Student: A histidine just after the opening methionine marks the site on our target, hydrogenase maturation factor HypA from Aquifex aeolicus.

The target sequence is: MHEFSIVQSLLTLIEDYARENNAKSVTKVVVSIGVLSGVEPHLLEMAFNTFKEGTVAEKAELIMEIEKLKIKCMDCGKESEKEELNMLCPGCGSLNTQIISGQDMFLKSLELEVD

The starting antibody Fv is: VH: EVQLVQSGAEVKKPGSSVKVSCKASGGSLSYYTISWVRQAPGQGLEWMGGIYIVYGTINYAQKFQGRVTITADESTSTAYMELSSLRSEDTAVYYCARYSPLHPEEPPSWGQGTLVTVSS VL: NFMLTQPHSVSESPGKTVTISCTRSSGSIQLNHVYWYQQRPGSAPTTVIYRNNQRPSGVPDRFSGSIDSSSNSASLTISGLKTEDEADYYCQSEDSSLYVWVFGGGTKLTVL

Here is the predicted structure of the unmutated complex.
Amino acid sequence: MHEFSIVQSLLTLIEDYARENNAKSVTKVVVSIGVLSGVEPHLLEMAFNTFKEGTVAEKAELIMEIEKLKIKCMDCGKESEKEELNMLCPGCGSLNTQIISGQDMFLKSLELEVD
Amino acid sequence: EVQLVQSGAEVKKPGSSVKVSCKASGGSLSYYTISWVRQAPGQGLEWMGGIYIVYGTINYAQKFQGRVTITADESTSTAYMELSSLRSEDTAVYYCARYSPLHPEEPPSWGQGTLVTVSS
Amino acid sequence: NFMLTQPHSVSESPGKTVTISCTRSSGSIQLNHVYWYQQRPGSAPTTVIYRNNQRPSGVPDRFSGSIDSSSNSASLTISGLKTEDEADYYCQSEDSSLYVWVFGGGTKLTVL
């Protein structure tokens, strides 16, 4: 399952950060999940809660921030959050747009407990 | 920053195989994607395949399907690319490159390259 | 799958601005990240632009990247050209649904 592999990699990254900062434990993990990332949030959460056992993140709260598709129109300059997943500027109808957010899934921040 | 250190140059006979290593010094491969790219003399960059450890998948360029095998040993932070049935046109510099989709503020980084010469 | 087309060579004088194009043959360029690599003779590539328009630490701000959805292309722009900018430049993108990379053919930049 795609989300299981992502969580295993995520927990390794978290462990490396915790070790580099001499952390006793990880208390909060914030991930950003773009609507275009292909990641299912409920599957990711299930995998995280399963695999965190016995790790430095065993008691961590997972916060999943869903990033909407946000575009910038290069013709009119308007930035828009999109409910429909298309690249059309709602202000002027241009397709000359760039994605600002909603494309990726990544570790955004950690909260650590240090002695 | 973590450096990607590749194995040394090799001279191979036609029909043999070569296995090039790529070690992430001071870092883990577990949250990275490792791509293998070659460059024949005087030519451009050519993607051979990649191991997408984060996504649990391995993909090969169609041109190399059946001759290339890409693996990783996460315990030693080392990725490998093996190319079989070598021919003279496989003479090239072979690069590894990596990035992390989970850590996107880190730009892609490249190994120093490994020259493989195929000659009779 | 798709191709990325770059001009074979470009040239310009020191202090001027050059733009290197990278046109995607199929699929939308704006839906996958574009990367730009610099390669000096005898050296490994180095990243000068990642994720369409991001500069790694140590890359001068005279390097910039952009996307043009209407022509389905990406561009690397180098302003204030210096002789040390003379190199080969490659664009790269991926099909994230297939996890494959595609490189452009490379552009030789000559600074006259």

How should I read the comparisons?

Tutor: All structures and binding outcomes are computed by a prediction model, not measured. H: and L: mark the binder's heavy and light chains, and target residues have no prefix. Numbering runs sequentially along each chain. Each design alters the incumbent, the best design so far.

Student: H:S28, in CDR-H1, only grazes T12 and D16 on a target helix. How does H:S28→K fare against the start?

Tutor: It is predicted to fare worse. The lysine forms a salt bridge with D16 but sits near the positive R19, and hydrogen bonds from H:S30, H:Y31 and H:I53 disappear. Repulsion and those losses may outweigh the bridge.

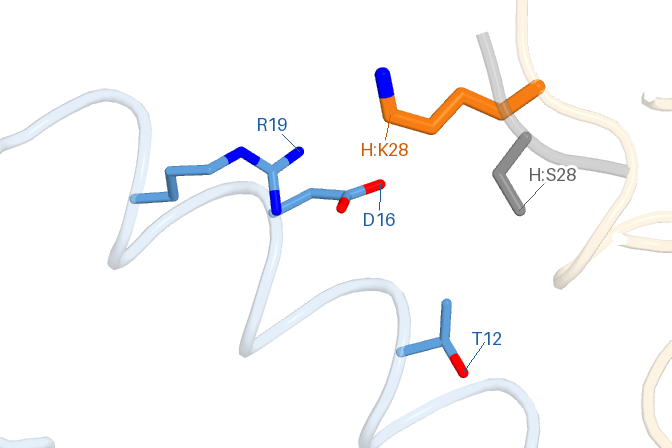
H:S28→K beside T12, D16 and R19, with the old side chain gray, the new one orange and target residues blue. Each close-up shows one of several predicted models, with close polar atoms joined by dashes; the description keeps to bonds found in a majority of the models.

Student: H:V54, in CDR-H2, rests against I6 and S9 while its backbone bonds to S5 and I6. What would you expect from H:V54→I?

Tutor: Expect weaker binding, likely. Isoleucine keeps the backbone bonds and the packing against I6 but loses S9. Its extra carbon may fit poorly so close to the helix.

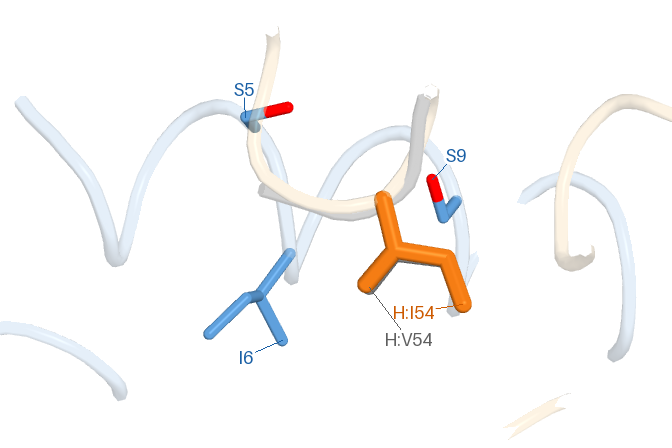
H:V54→I with S5, I6 and S9.

Student: H2, that opening histidine, is only brushed by L:Y99 in CDR-L3. Does L:Y99→N give better affinity?

Tutor: No, predicted affinity is far poorer, and the binder cannot be placed reliably. So faint a contact doesn't explain the drop, though the ring might support neighboring loops.

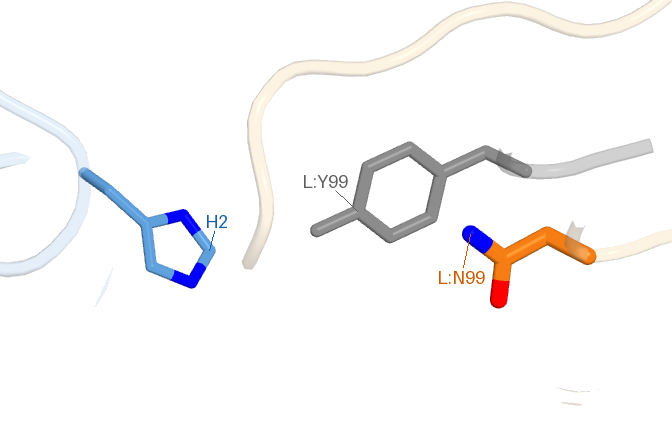
L:Y99→N with H2.

Student: L:L31, in CDR-L1, hydrogen-bonds to Q103 through its backbone. How does L:L31→Y fare?

Tutor: Far worse in the prediction, with no dependable arrangement of the complex. Tyrosine could make the same backbone bond, so its bulk is a plausible cause.

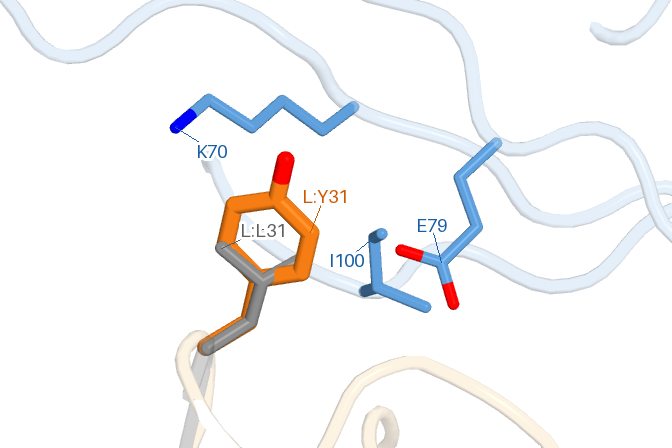
L:L31→Y with K70, E79 and I100, the old binder overlaid on the new pose.

Student: Nearby, L:H33 hydrogen-bonds to D104 on a target strand. What should I expect from L:H33→Y?

Tutor: Expect stronger binding, probably, and this design becomes the incumbent. Tyrosine keeps a hydrogen bond to D104 and also packs against it, while the L:S70 backbone gains a bond to N96. The larger ring seems to fill space while still giving the carboxylate a donor.

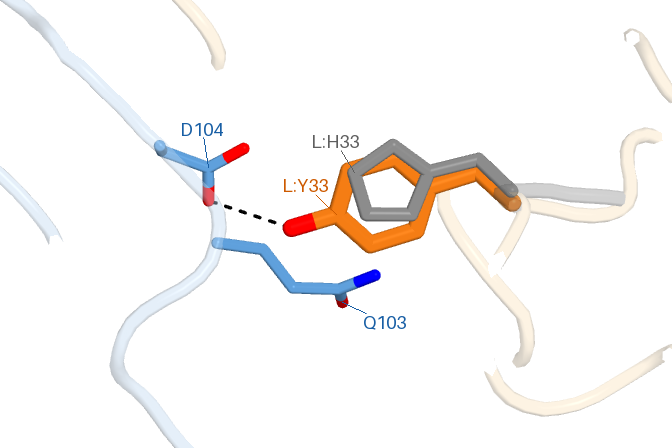
L:H33→Y beside Q103 and D104.

Student: In this incumbent, H:H103 of CDR-H3 has only marginal contact with Y17. Does H:H103→V improve affinity?

Tutor: Yes, predicted affinity is better, and the change is carried forward. Valine settles against L13, and L:Y33 adds contact with Q103, although backbone bonds from L:L31 and L:S70 go. A compact nonpolar side chain probably suits the target leucine better than a polar ring does.

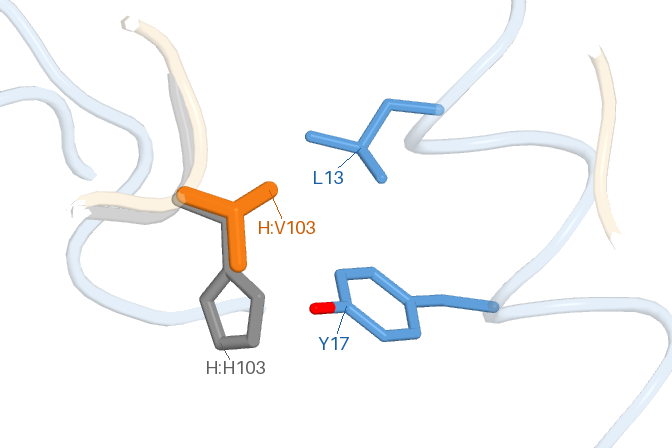
H:H103→V with L13 and Y17.

Student: L:Q30, in CDR-L1, lies against M87 and hydrogen-bonds to the T97 backbone. How does L:Q30→W compare with the incumbent?

Tutor: It is predicted to fare worse. Tryptophan spreads over L36, L69, L85, N86, M87 and I99, but the T97 bond goes, as does the packing of L:L31 against M87. Broader contact apparently cannot replace a well-placed amide.

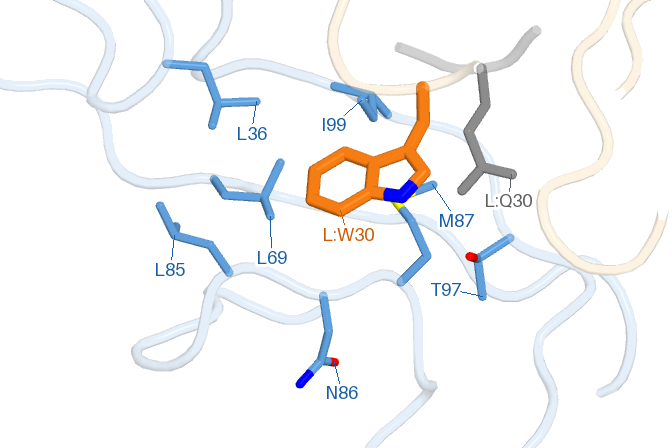
L:Q30→W among L36, L69, L85, N86, M87, T97 and I99.

Student: H:Y31, in CDR-H1, lies along S9, T12, L13 and D16 and hydrogen-bonds to D16. What would H:Y31→F do?

Tutor: Expect much weaker binding. No trustworthy pose emerges. Phenylalanine lacks only the hydroxyl, which suggests that the bond to D16 helps hold the ring on the helix.

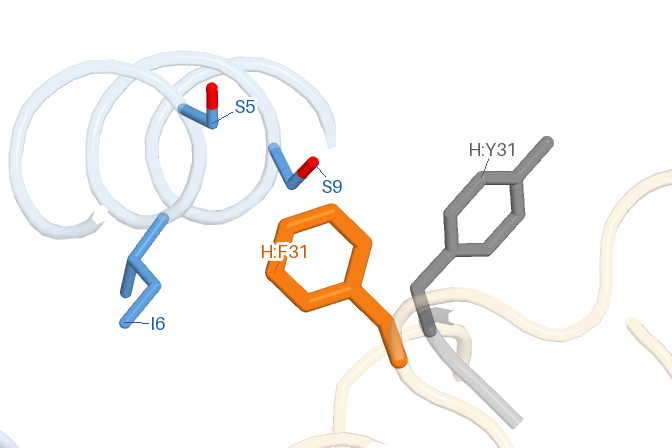
H:Y31→F with S5, I6 and S9, the old binder overlaid on the new pose.

Student: H:Y55, in CDR-H2, leans on I6. Does H:Y55→F give better affinity?

Tutor: No, modelled affinity is poorer. The ring still meets I6, and its backbone gains a bond to H2. Elsewhere some bonds form, while those from H:S28 to D16 and L:Q30 to T97 vanish. This mixed exchange offers no clear explanation.

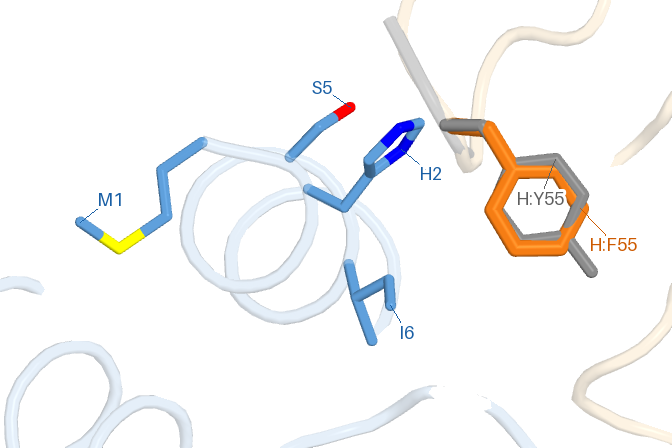
H:Y55→F with M1, H2, S5 and I6.

Student: Its neighbor H:G56 bonds to S5 through its backbone. How does H:G56→D fare?

Tutor: Slightly better by prediction, making it the incumbent. Aspartate loses that bond and only skims S5, while the distant L:L31 backbone bond to Q103 returns. The local contacts don't account for the small gain.

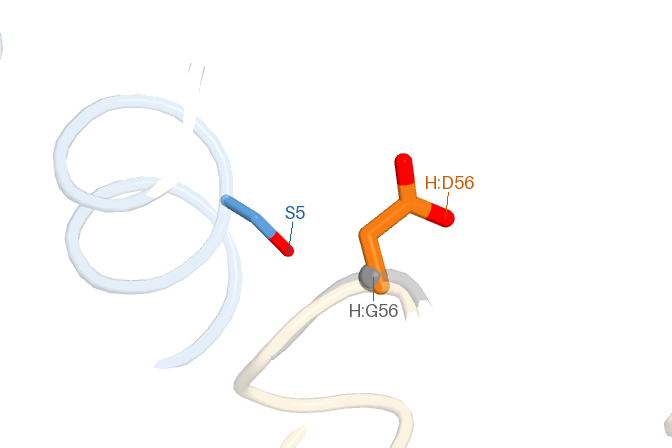
H:G56→D beside S5.

Student: H:G27, in CDR-H1, scarcely reaches D16. What would you expect from H:G27→Y?

Tutor: Expect roughly unchanged binding, so glycine stays. Tyrosine hydrogen-bonds to E20, but H:S30 loses its packing against T12, and H:V54 and L:L31 lose backbone bonds to I6 and Q103, respectively. Gain and losses may cancel.

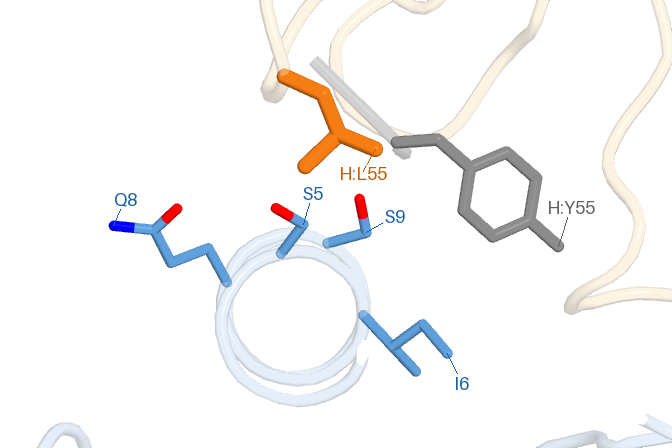
H:Y55→L with S5, I6, Q8 and S9, the old binder overlaid on the new pose.

Student: Before moving on, take H:Y55→L, which precedes that design in the series and alters the same incumbent. The tyrosine rests on I6. Does leucine give better affinity?

Tutor: No, predicted affinity is far poorer, with no reliable placement of the binder. Since phenylalanine costs less, an aromatic ring seems important here, with tyrosine preferred. The incumbent thus keeps both H:Y55 and H:G27.

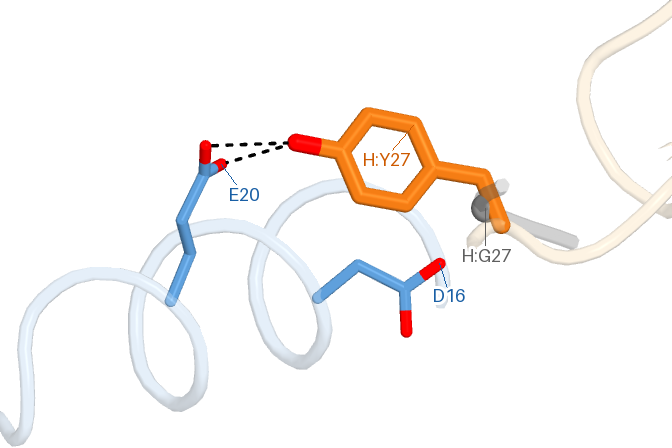
H:G27→Y with D16 and E20.

Student: H:P104, in CDR-H3, sits against F106. How does H:P104→L fare?

Tutor: About equally in the prediction, so proline stays. Leucine touches both F106 and D104, but the salt bridge from L:R51 to D104 is lost, perhaps offsetting the added packing.

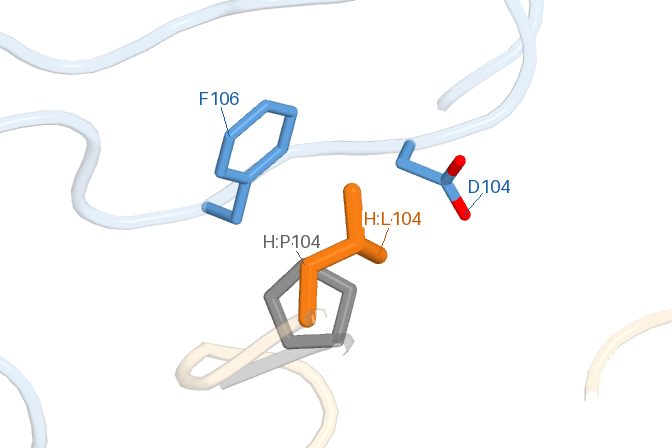
H:P104→L with D104 and F106.

Student: L:Q30 now touches M87 and bonds to both the backbone and side chain of T97. What should I expect from L:Q30→Y?

Tutor: Weaker binding, likely. Tyrosine keeps M87 but loses the T97 bonds, and L:L31 lets go of M87 and Q103. As with tryptophan, a ring seems a poor substitute for glutamine's flexible amide.

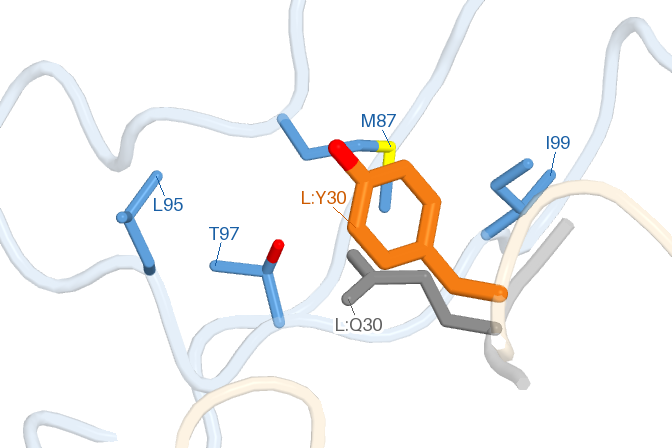
L:Q30→Y with M87, L95, T97 and I99.

Student: H:Y31 still spans S9, T12, L13 and D16, bonding to the last. Does H:Y31→D improve affinity?

Tutor: No, computed affinity is far poorer, and the pose is uncertain. Aspartate removes the ring and would put negative charge near D16, both probably costly.

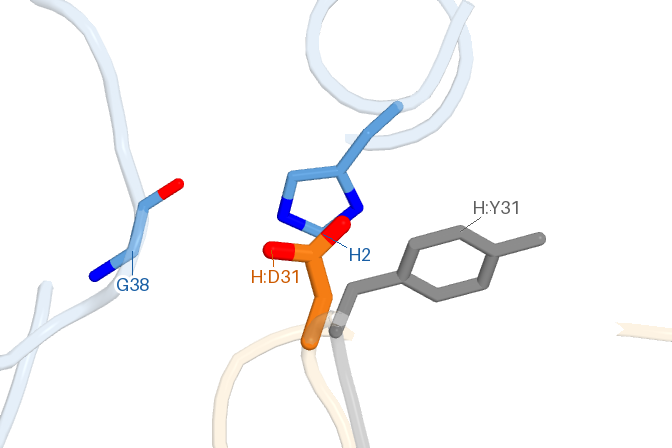
H:Y31→D with H2 and G38, the old binder overlaid on the new pose.

Student: How does H:Y31→R fare in place of those same contacts?

Tutor: It is predicted to fare far worse. Arginine forms a salt bridge with D16 and meets T12 and L13, but loses S9, and backbone bonds from H:S30 and H:I53 go. Together, the replacements suggest that this position needs both ring and hydroxyl.

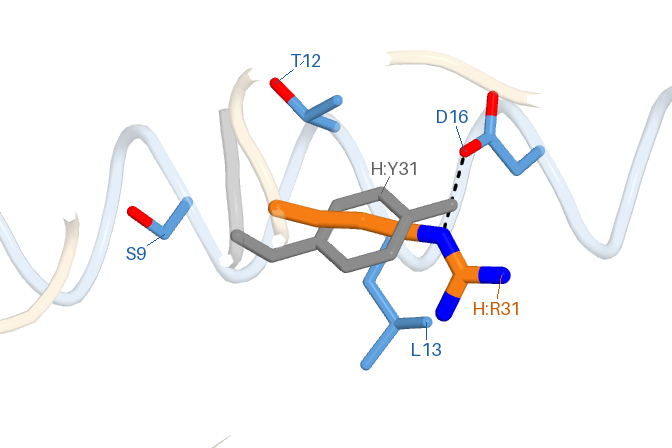
H:Y31→R with S9, T12, L13 and D16.

Student: Which design ranks highest overall?

Tutor: The one carrying L:H33→Y + H:H103→V + H:G56→D. It is predicted to bind far better than the start, with a confidently modelled interface.

Its sequence is: VH: EVQLVQSGAEVKKPGSSVKVSCKASGGSLSYYTISWVRQAPGQGLEWMGGIYIVYDTINYAQKFQGRVTITADESTSTAYMELSSLRSEDTAVYYCARYSPLVPEEPPSWGQGTLVTVSS VL: NFMLTQPHSVSESPGKTVTISCTRSSGSIQLNYVYWYQQRPGSAPTTVIYRNNQRPSGVPDRFSGSIDSSSNSASLTISGLKTEDEADYYCQSEDSSLYVWVFGGGTKLTVL

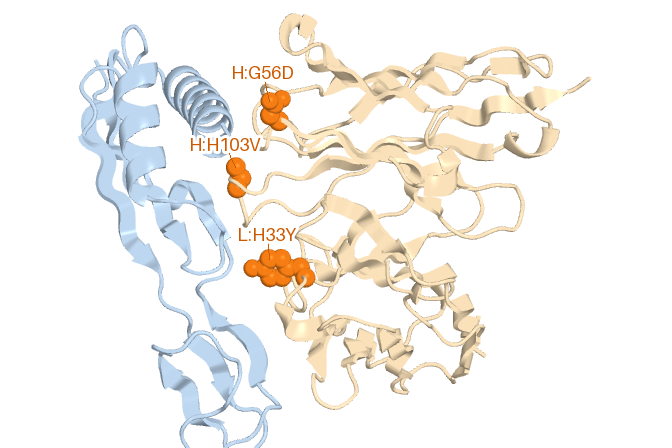
The whole final complex, with the target pale blue, the binder pale orange and side chains that differ from the start as orange spheres.

Student: What does this target want from a binder?

Tutor: Along the helix, the predictions favor tyrosine at H:31 for packing and a bond to D16, valine at H:54 and tyrosine at H:55 against I6, and a compact valine at H:103 against L13. Aspartate at H:56 helps slightly. H:L102 links the helix to the strand at M105 and L107, though no design tests it.

Along the strands, they favor glutamine at L:30 bonding to T97, and tyrosine at L:33 meeting D104 alongside the L:R51 salt bridge. Proline and leucine serve about equally at H:104.

They disfavor large rings at L:30 and L:31, lysine at H:28 near R19, isoleucine at H:54, and every tested replacement of H:Y31, H:Y55 or L:Y99. An added salt bridge or broader contact may not pay when it displaces existing hydrogen bonds.